# Shaping a minibinder for a bacterial histidine kinase

This site on a bacterial histidine kinase mixes oily and charged chemistry. Leucine and isoleucine side chains lie among lysines, arginines and an aspartate, beside a loop with exposed backbone. A binder has to cover the nonpolar surface while giving partners to the polar groups it takes away from water.

Target sequence: MATILIVEDNEKNMKLVRDILQHDGHVTLEATTGGEGLRLVAAARPDLVLLDIQLPDMDGIAVLRGIRANPALDATPVLAVSASVMPDERLKVVDSGFDALITKPIQLRQFRETVRRFLHKGRDRTDGTDSQDPPPHTP

Starting minibinder, 66 residues: PSLQTRMMPYIFYLIEEIEGSSDKAERQMYIDKLERAIKAFDALFPDDSHLDWYYEQLRIFQEQNQ

Here is the predicted structure of the unmutated complex.
């Protein structure tokens, strides 16, 4: 069980992500604007942030930079959520400092496994000899 | 828990079985079950916000399993 912040302005998308995560036994915090997201991440220090890149008040990259500017949040995984699938847009998201990109429409198994992986990775900052590589991803 | 809430885990289960199956005939069996489950859910709860996503998943799976 973890606390996950969802930053998403679309009610249908918010409900879908909420219901998936709560089915997995997680607690969700929900923000519909980037500013609300920044306030909640600082106040609640969630274990993971799911951040829609397209928000009504600011772009998701600006929200990410606000999170990364706070040293207390250095270990917090931030996963981008985007409808974009173009390779150059995907590269831009990764180059901005997101820990992963989740594309819409959400693929349920991959989404749940990605969230689970970064919850473990964000909590286990010591890499010992027991390295457990994520499944290989060949571009 | 309401019927609406209880049907969601079954639909999620079917989606994950399809995503994880490597056998075309097995995938088609689960796709057929998913279609029936979504249509039953739609008939009962036509305003549920998940319906667009359910039908998009079904469409994707049907195209992939051609």
């Amino acid at each position: 069980m973890a606390t996950i912040l969802i930053v998403e302005d679309n009610e249908k998308n918010m409900k879908l992500v909420r219901d998936i995560l709560q089915h997995d036994g997680h607690v969700t915090l929900e923000a519909t604007t980037g500013g609300e997201g920044l306030r909640l991440v600082a106040a609640a220090r969630p274990d993971l942030v799911l951040l829609d890149i397209q928000l009504p008040d600011m772009d998701g990259i600006a929200v990410l930079r606000g999170i990364r500017a706070n040293p207390a949040l250095d270990a917090t995984p931030v996963l981008a959520v985007s409808a974009s699938v173009m390779p150059d847009e995907r590269l831009k998201v990764v180059d901005s400092g997101f820990d992963a990109l989740i594309t819409k429409p959400i693929q349920l198994r991959q989404f749940r496994e990605t969230v689970r992986r970064f919850l473990h990775k964000g909590r286990d900052r010591t890499d010992g000899t027991d390295s457990q590589d994520p499944p290989p991803h060949t571009p | 828990p309401s019927l609406q809430t209880r049907m969601m885990p079954y639909i999620f289960y079917l989606i994950e079985e399809i995503e994880g199956s490597s056998d075309k005939a097995e995938r088609q069996m689960y796709i057929d079950k998913l279609e029936r489950a979504i249509k039953a859910f739609d008939a009962l709860f036509p305003d549920d916000s998940h319906l667009d996503w359910y039908y998009e998943q079904l469409r994707i799976f049907q195209e992939q399993n051609q």

All structures and binding changes here are computed rather than measured, reflecting how a structure prediction model rates each variant's interface. Each design is made from and compared with the best so far, called the parent sequence.

## The contact faces of helices 1 and 3

What happens with E19K in binder helix 1 and H50M in helix 3?

Prediction: The design underperforms badly in silico. In the parent sequence, Glu19 hydrogen-bonds to the backbone of target Leu108 and Arg109, and His50 to target Asp19. Lysine brings positive charge toward an arginine, and methionine cannot donate that hydrogen bond. Either could matter, but the model finds no reliable placement.

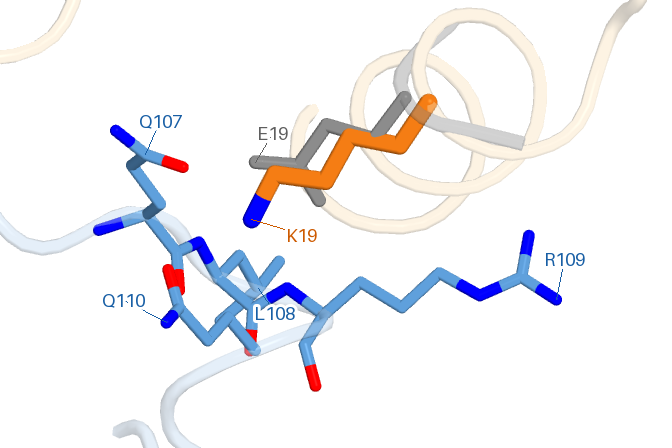
E19K, overlaid on the parent's pose near target Leu108 and Arg109, with the old side chain gray, the new one orange and target residues blue. Dashes in these pictures mark polar contacts in a single prediction; the description keeps to bonds found in a majority of the models.

How do E16D in helix 1 and W53F in helix 3 fare?

Prediction: Predicted binding is reduced. Binder position 16 still touches target Arg109 but loses Leu108 and its salt bridge with Arg112. Binder Phe53 keeps target Leu16 but loses Leu108 and, lacking a donor, the hydrogen bond to the Ile106 backbone.

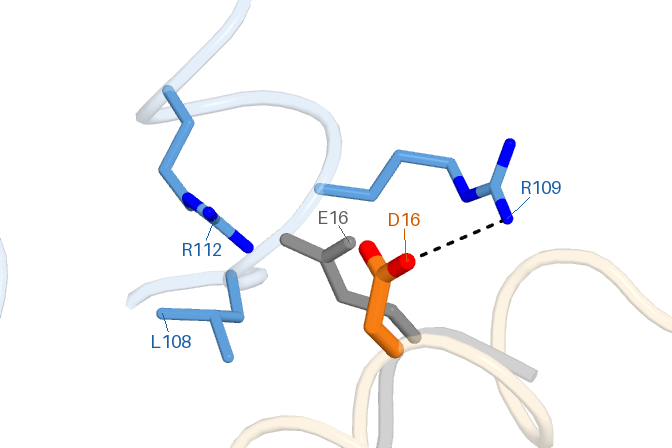
E16D beside target Leu108, Arg109 and Arg112.

What about M8H in helix 1 with Q57I in helix 3?

Prediction: The pair is predicted to weaken binding greatly. Binder Met8 only grazes target Asp19 and His23, while binder Gln57 hydrogen-bonds to the target's Ile106 backbone. An isoleucine side chain cannot make that bond, though the new complex is too uncertain to interpret.

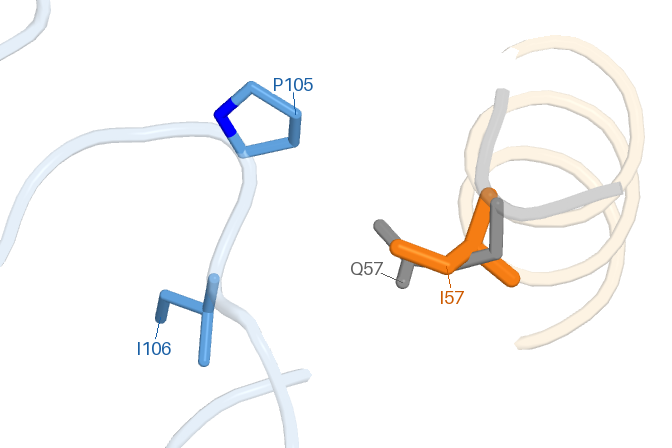
Q57I beside target Pro105 and Ile106.

What does Q57A do alone?

Prediction: It underperforms in silico. Alanine loses the bond to target Ile106 and makes no lasting contact, suggesting that glutamine's reach and polar tip are useful here.

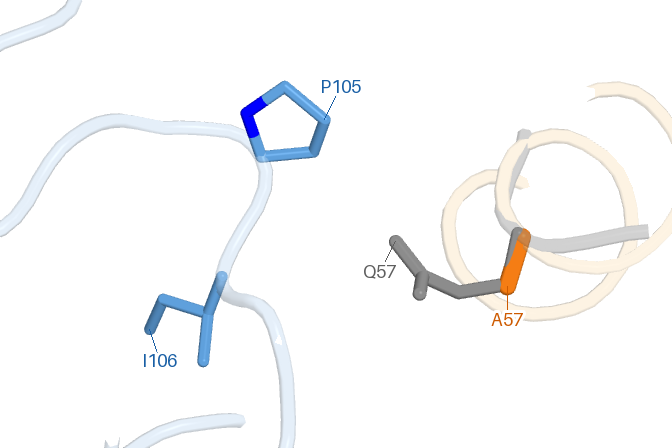
Q57A beside target Pro105 and Ile106.

How does helix 1 respond to F12I and E19D?

Prediction: Predicted binding is reduced. Binder Ile12 keeps target Leu108 but trades Ile20 for His23. The shorter acid at binder position 19 loses its hydrogen bonds to the target backbone, probably for lack of reach. Binder Glu16 also loses its packing, although Trp53 gains target Ile20.

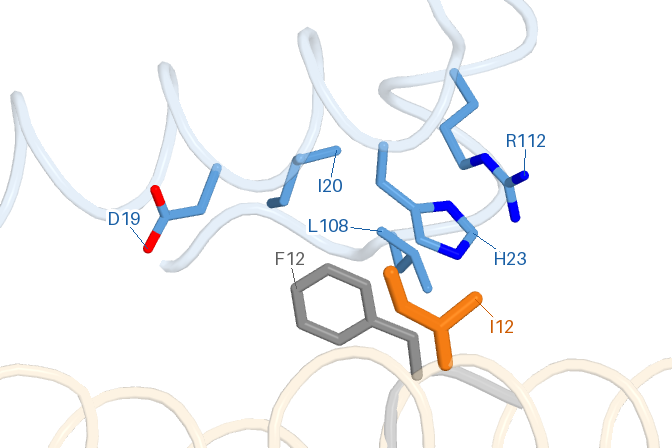
F12I among target Ile20, His23 and Leu108.

## Helix 3, between the target's helix and loop

What follows from W53Y and I60L?

Prediction: Predicted binding is essentially unchanged. Binder Tyr53 retains target Leu16 and the Ile106 backbone bond, and packs against Ile106 in place of Leu108. Binder position 60 only brushes target Pro105 either way. Binder Gln57 loses its hydrogen bond, so that bond appears dispensable in this setting. Neither replacement is kept.

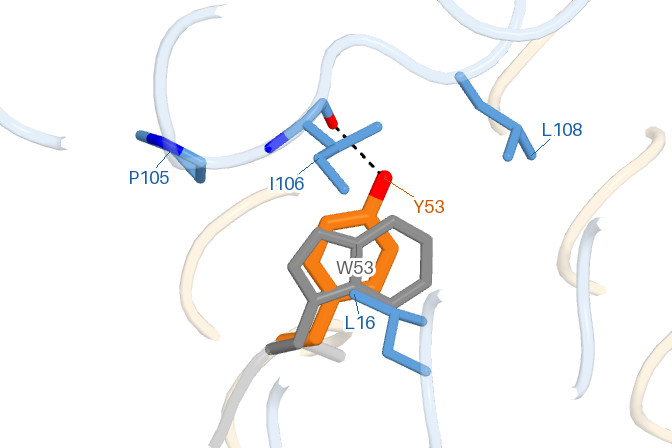
W53Y among target Leu16, Pro105, Ile106 and Leu108.

What do H50Y and W53G do together?

Prediction: Predicted binding is sharply reduced, with no dependable bound arrangement. Glycine removes the ring that covers target Leu16 and Leu108, while tyrosine may fit poorly where histidine bonds to target Asp19. Their separate effects are unknown.

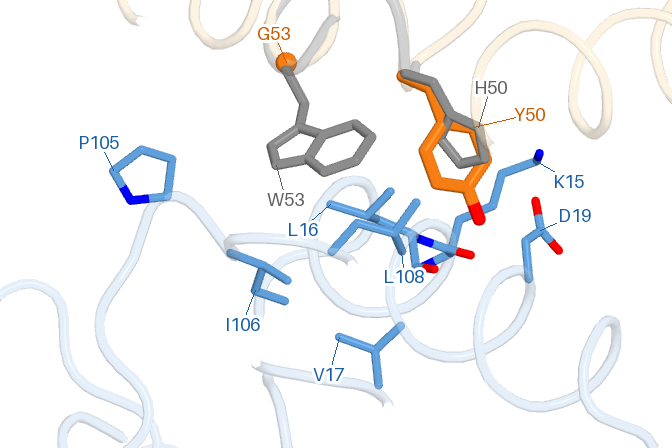
H50Y and W53G, overlaid on the parent's pose near target Leu16, Asp19, Ile106 and Leu108.

How does H50N fare by itself?

Prediction: It strongly outperforms in silico and becomes the parent sequence. Binder Asn50 keeps target Leu16 and the hydrogen bond to Asp19 but releases Lys15, which now forms a salt bridge with binder Asp48. Binder Met8 and Phe12 also settle against target His23. The compact amide may preserve the polar bond while letting its neighbours fit more closely.

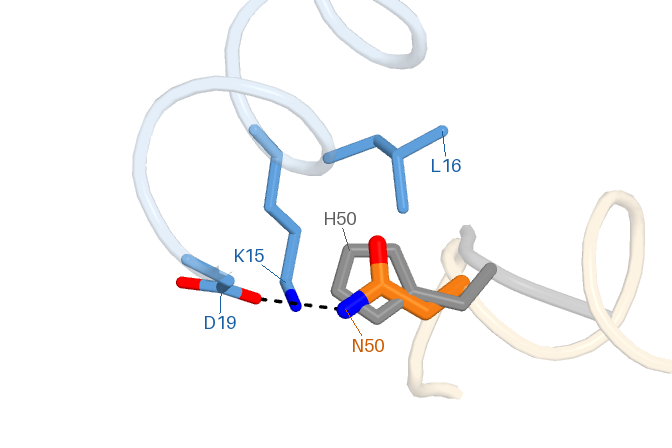
H50N beside target Lys15, Leu16 and Asp19.

With Asn50 in place, what does W53Y do?

Prediction: Predicted binding stays about level, and tryptophan is retained. Tyrosine again packs against target Leu16 and Ile106 and bonds to the Ile106 backbone. Binder Gln57 loses its bond, and Met8 leaves target His23. An aromatic ring bearing a hydrogen-bond donor seems to be the shared useful feature.

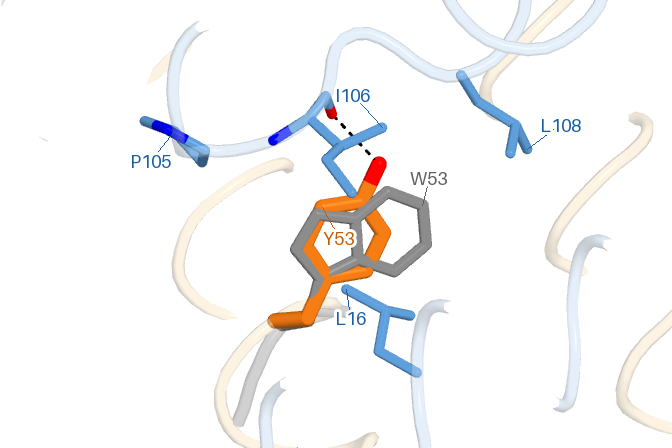
W53Y near target Leu16, Ile106 and Leu108.

## The polar rim

What comes of E16Y in helix 1 and D48Q in a binder loop?

Prediction: The design is predicted to weaken binding substantially. Binder Tyr16 touches target Arg109 and Arg112 and makes a backbone hydrogen bond with Arg109, while binder Gln48 touches target Lys15. However, the salt bridges to Arg112 and Lys15 are gone, suggesting that neutral contacts substitute poorly at one or both sites.

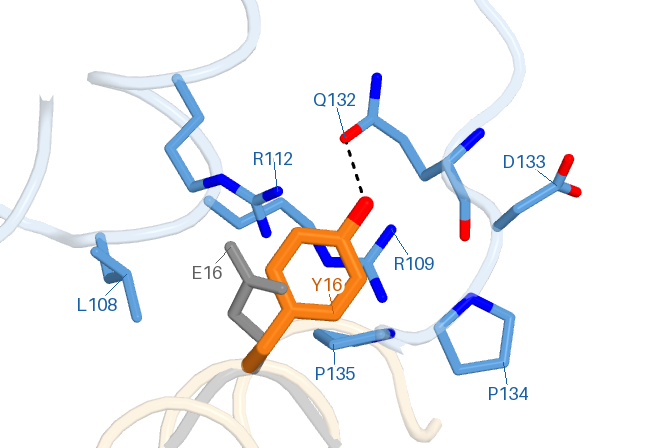
E16Y near target Leu108, Arg109 and Arg112, with the old binder overlaid on the new pose.

What is the effect of Q57E?

Prediction: Predicted binding is greatly reduced. Binder Glu57 loses the backbone hydrogen bond and only skims target Pro105 and Ile106. Glutamate resembles glutamine in shape but lacks its donor, and its charge is probably unwelcome near backbone oxygens.

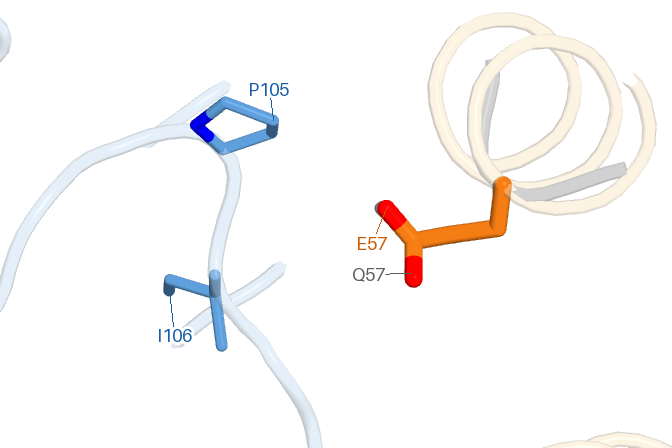
Q57E beside target Pro105 and Ile106.

How do P9Y in helix 1 and E56Q in helix 3 perform?

Prediction: Predicted binding is improved, and both join the parent sequence. Binder Tyr9 still meets target His23, and Gln56 still meets target Pro105. Binder Phe12 gains target Asp19, while Met8 loses target His23. These small shifts do not clearly explain the result. Tyrosine's broader surface or a neutral residue beside the target's proline might contribute.

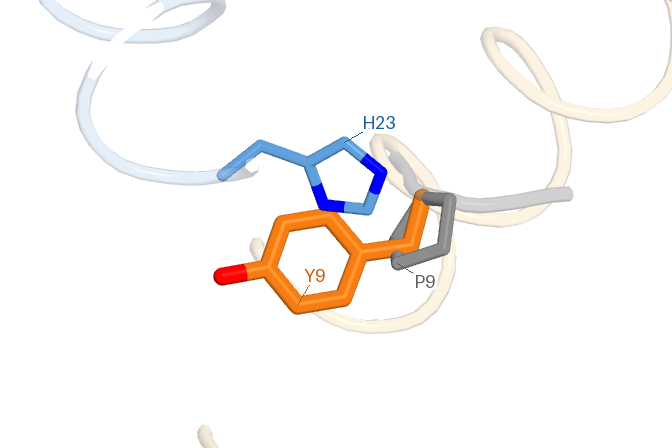
P9Y beside target His23.

What happens with E19I in helix 1 and D52A in helix 3?

Prediction: The design underperforms by a wide margin in silico. Binder Ile19 touches target Arg109 but loses the backbone hydrogen bonds, and binder Ala52 gives up the salt bridge to target Lys12. Binder Glu16 also stops packing against target Arg112, and binder Gln57 loses its bond. Lost polar pairing is a likely cause.

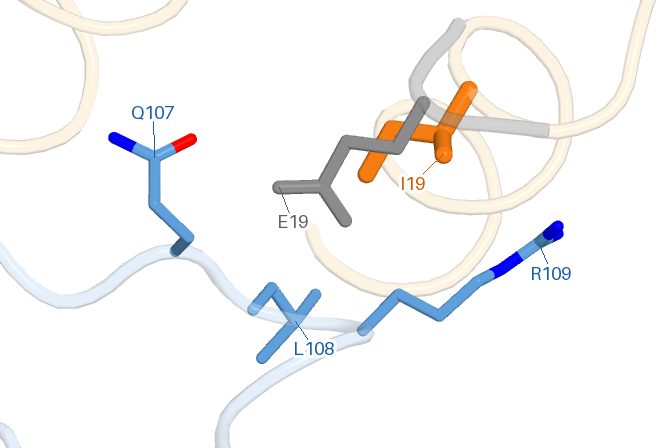
E19I beside target Gln107, Leu108 and Arg109.

## Helix 1, from target His23 to the arginines

What results from E16D with Y55W in helix 3?

Prediction: The pair is predicted to strengthen binding and is carried forward. Binder Asp16 leaves target Leu108 but forms salt bridges with both Arg109 and Arg112, plus a backbone hydrogen bond with Arg109. Binder position 55 has no persistent target contact before or after. The extra pairing may help, but Trp55 could act indirectly, and Asp16 makes neither bridge in the earlier design with W53F.

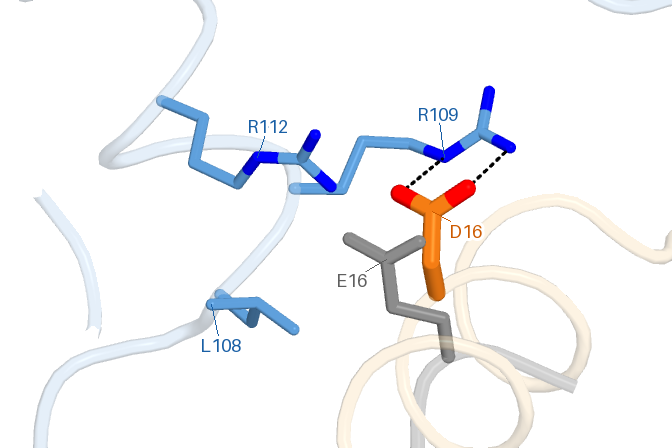
E16D near target Leu108, Arg109 and Arg112.

What about Y9H and F12R?

Prediction: Predicted binding is severely reduced, and the model cannot place the binder with confidence. In the parent sequence, Tyr9 rests on target His23, and Phe12 spans target Asp19, Ile20, His23 and Leu108. Arginine would put a charge on that partly oily patch, a plausible penalty, though Y9H may share responsibility.

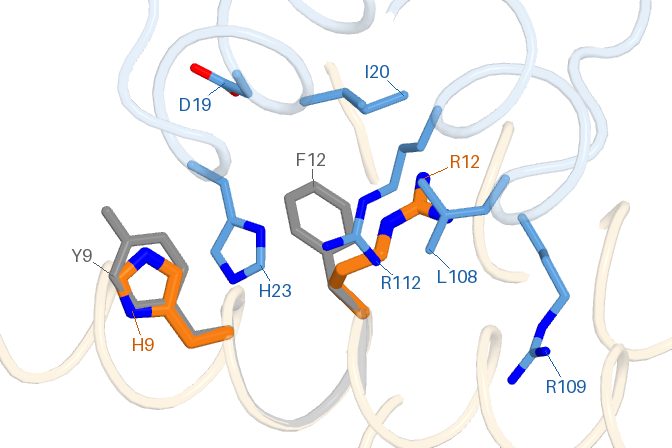
F12R and Y9H, overlaid on the parent's pose near target Asp19, Ile20, His23 and Leu108.

How do D16E and G20E fare?

Prediction: They underperform in silico and are dropped. Binder Glu16 regains target Leu108 but bridges only to Arg112. Binder Glu20 forms a salt bridge with target Arg109, which glycine hardly reaches, while binder Glu19 loses its packing on that arginine. The Arg109 bridge thus changes partners, perhaps to a less suitable geometry.

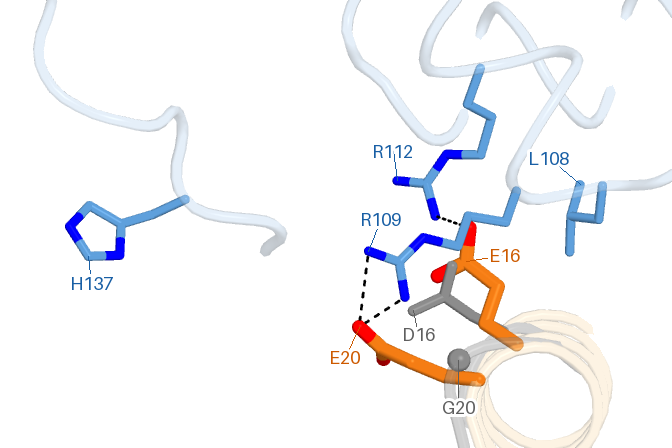
D16E and G20E near target Leu108, Arg109 and Arg112.

## The whole interface

The best design carries P9Y, E16D, H50N, Y55W and E56Q. It far outperforms the starting sequence in silico, and its interface is modelled with confidence.

Final sequence: PSLQTRMMYYIFYLIDEIEGSSDKAERQMYIDKLERAIKAFDALFPDDSNLDWYWQQLRIFQEQNQ

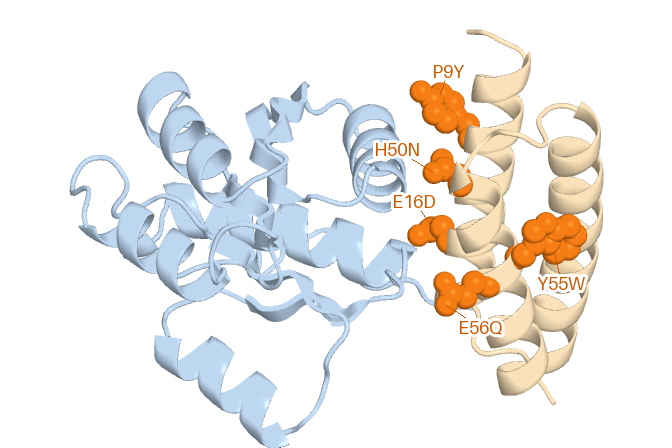
The final complex, with the target pale blue, the binder pale orange and side chains that differ from the start as orange spheres.

The predictions favor a nonpolar centre ringed by matched polar groups. Binder Phe12, Ile15 and Trp53 together cover target Leu16, Ile20 and Leu108. Binder position 53 appears to need an aromatic with a donor, either tryptophan or tyrosine. At position 50, asparagine facing target Asp19 gives the clearest predicted gain from a single replacement. Position 57 favors glutamine over alanine or glutamate, although its hydrogen bond is not a steady feature of the final model.

Around the rim, the favored binder places Asp16 at target Arg109 and Arg112, Glu19 at the target's Leu108 and Arg109 backbone, Asp48 at target Lys15 and Asp52 at target Lys12. Binder Tyr9 and Gln56 rest on target His23 and Pro105, respectively. Much of this evidence comes from paired replacements, but the predictions argue against removing those acids, charging or stripping the central aromatics, or putting an acid at binder position 57.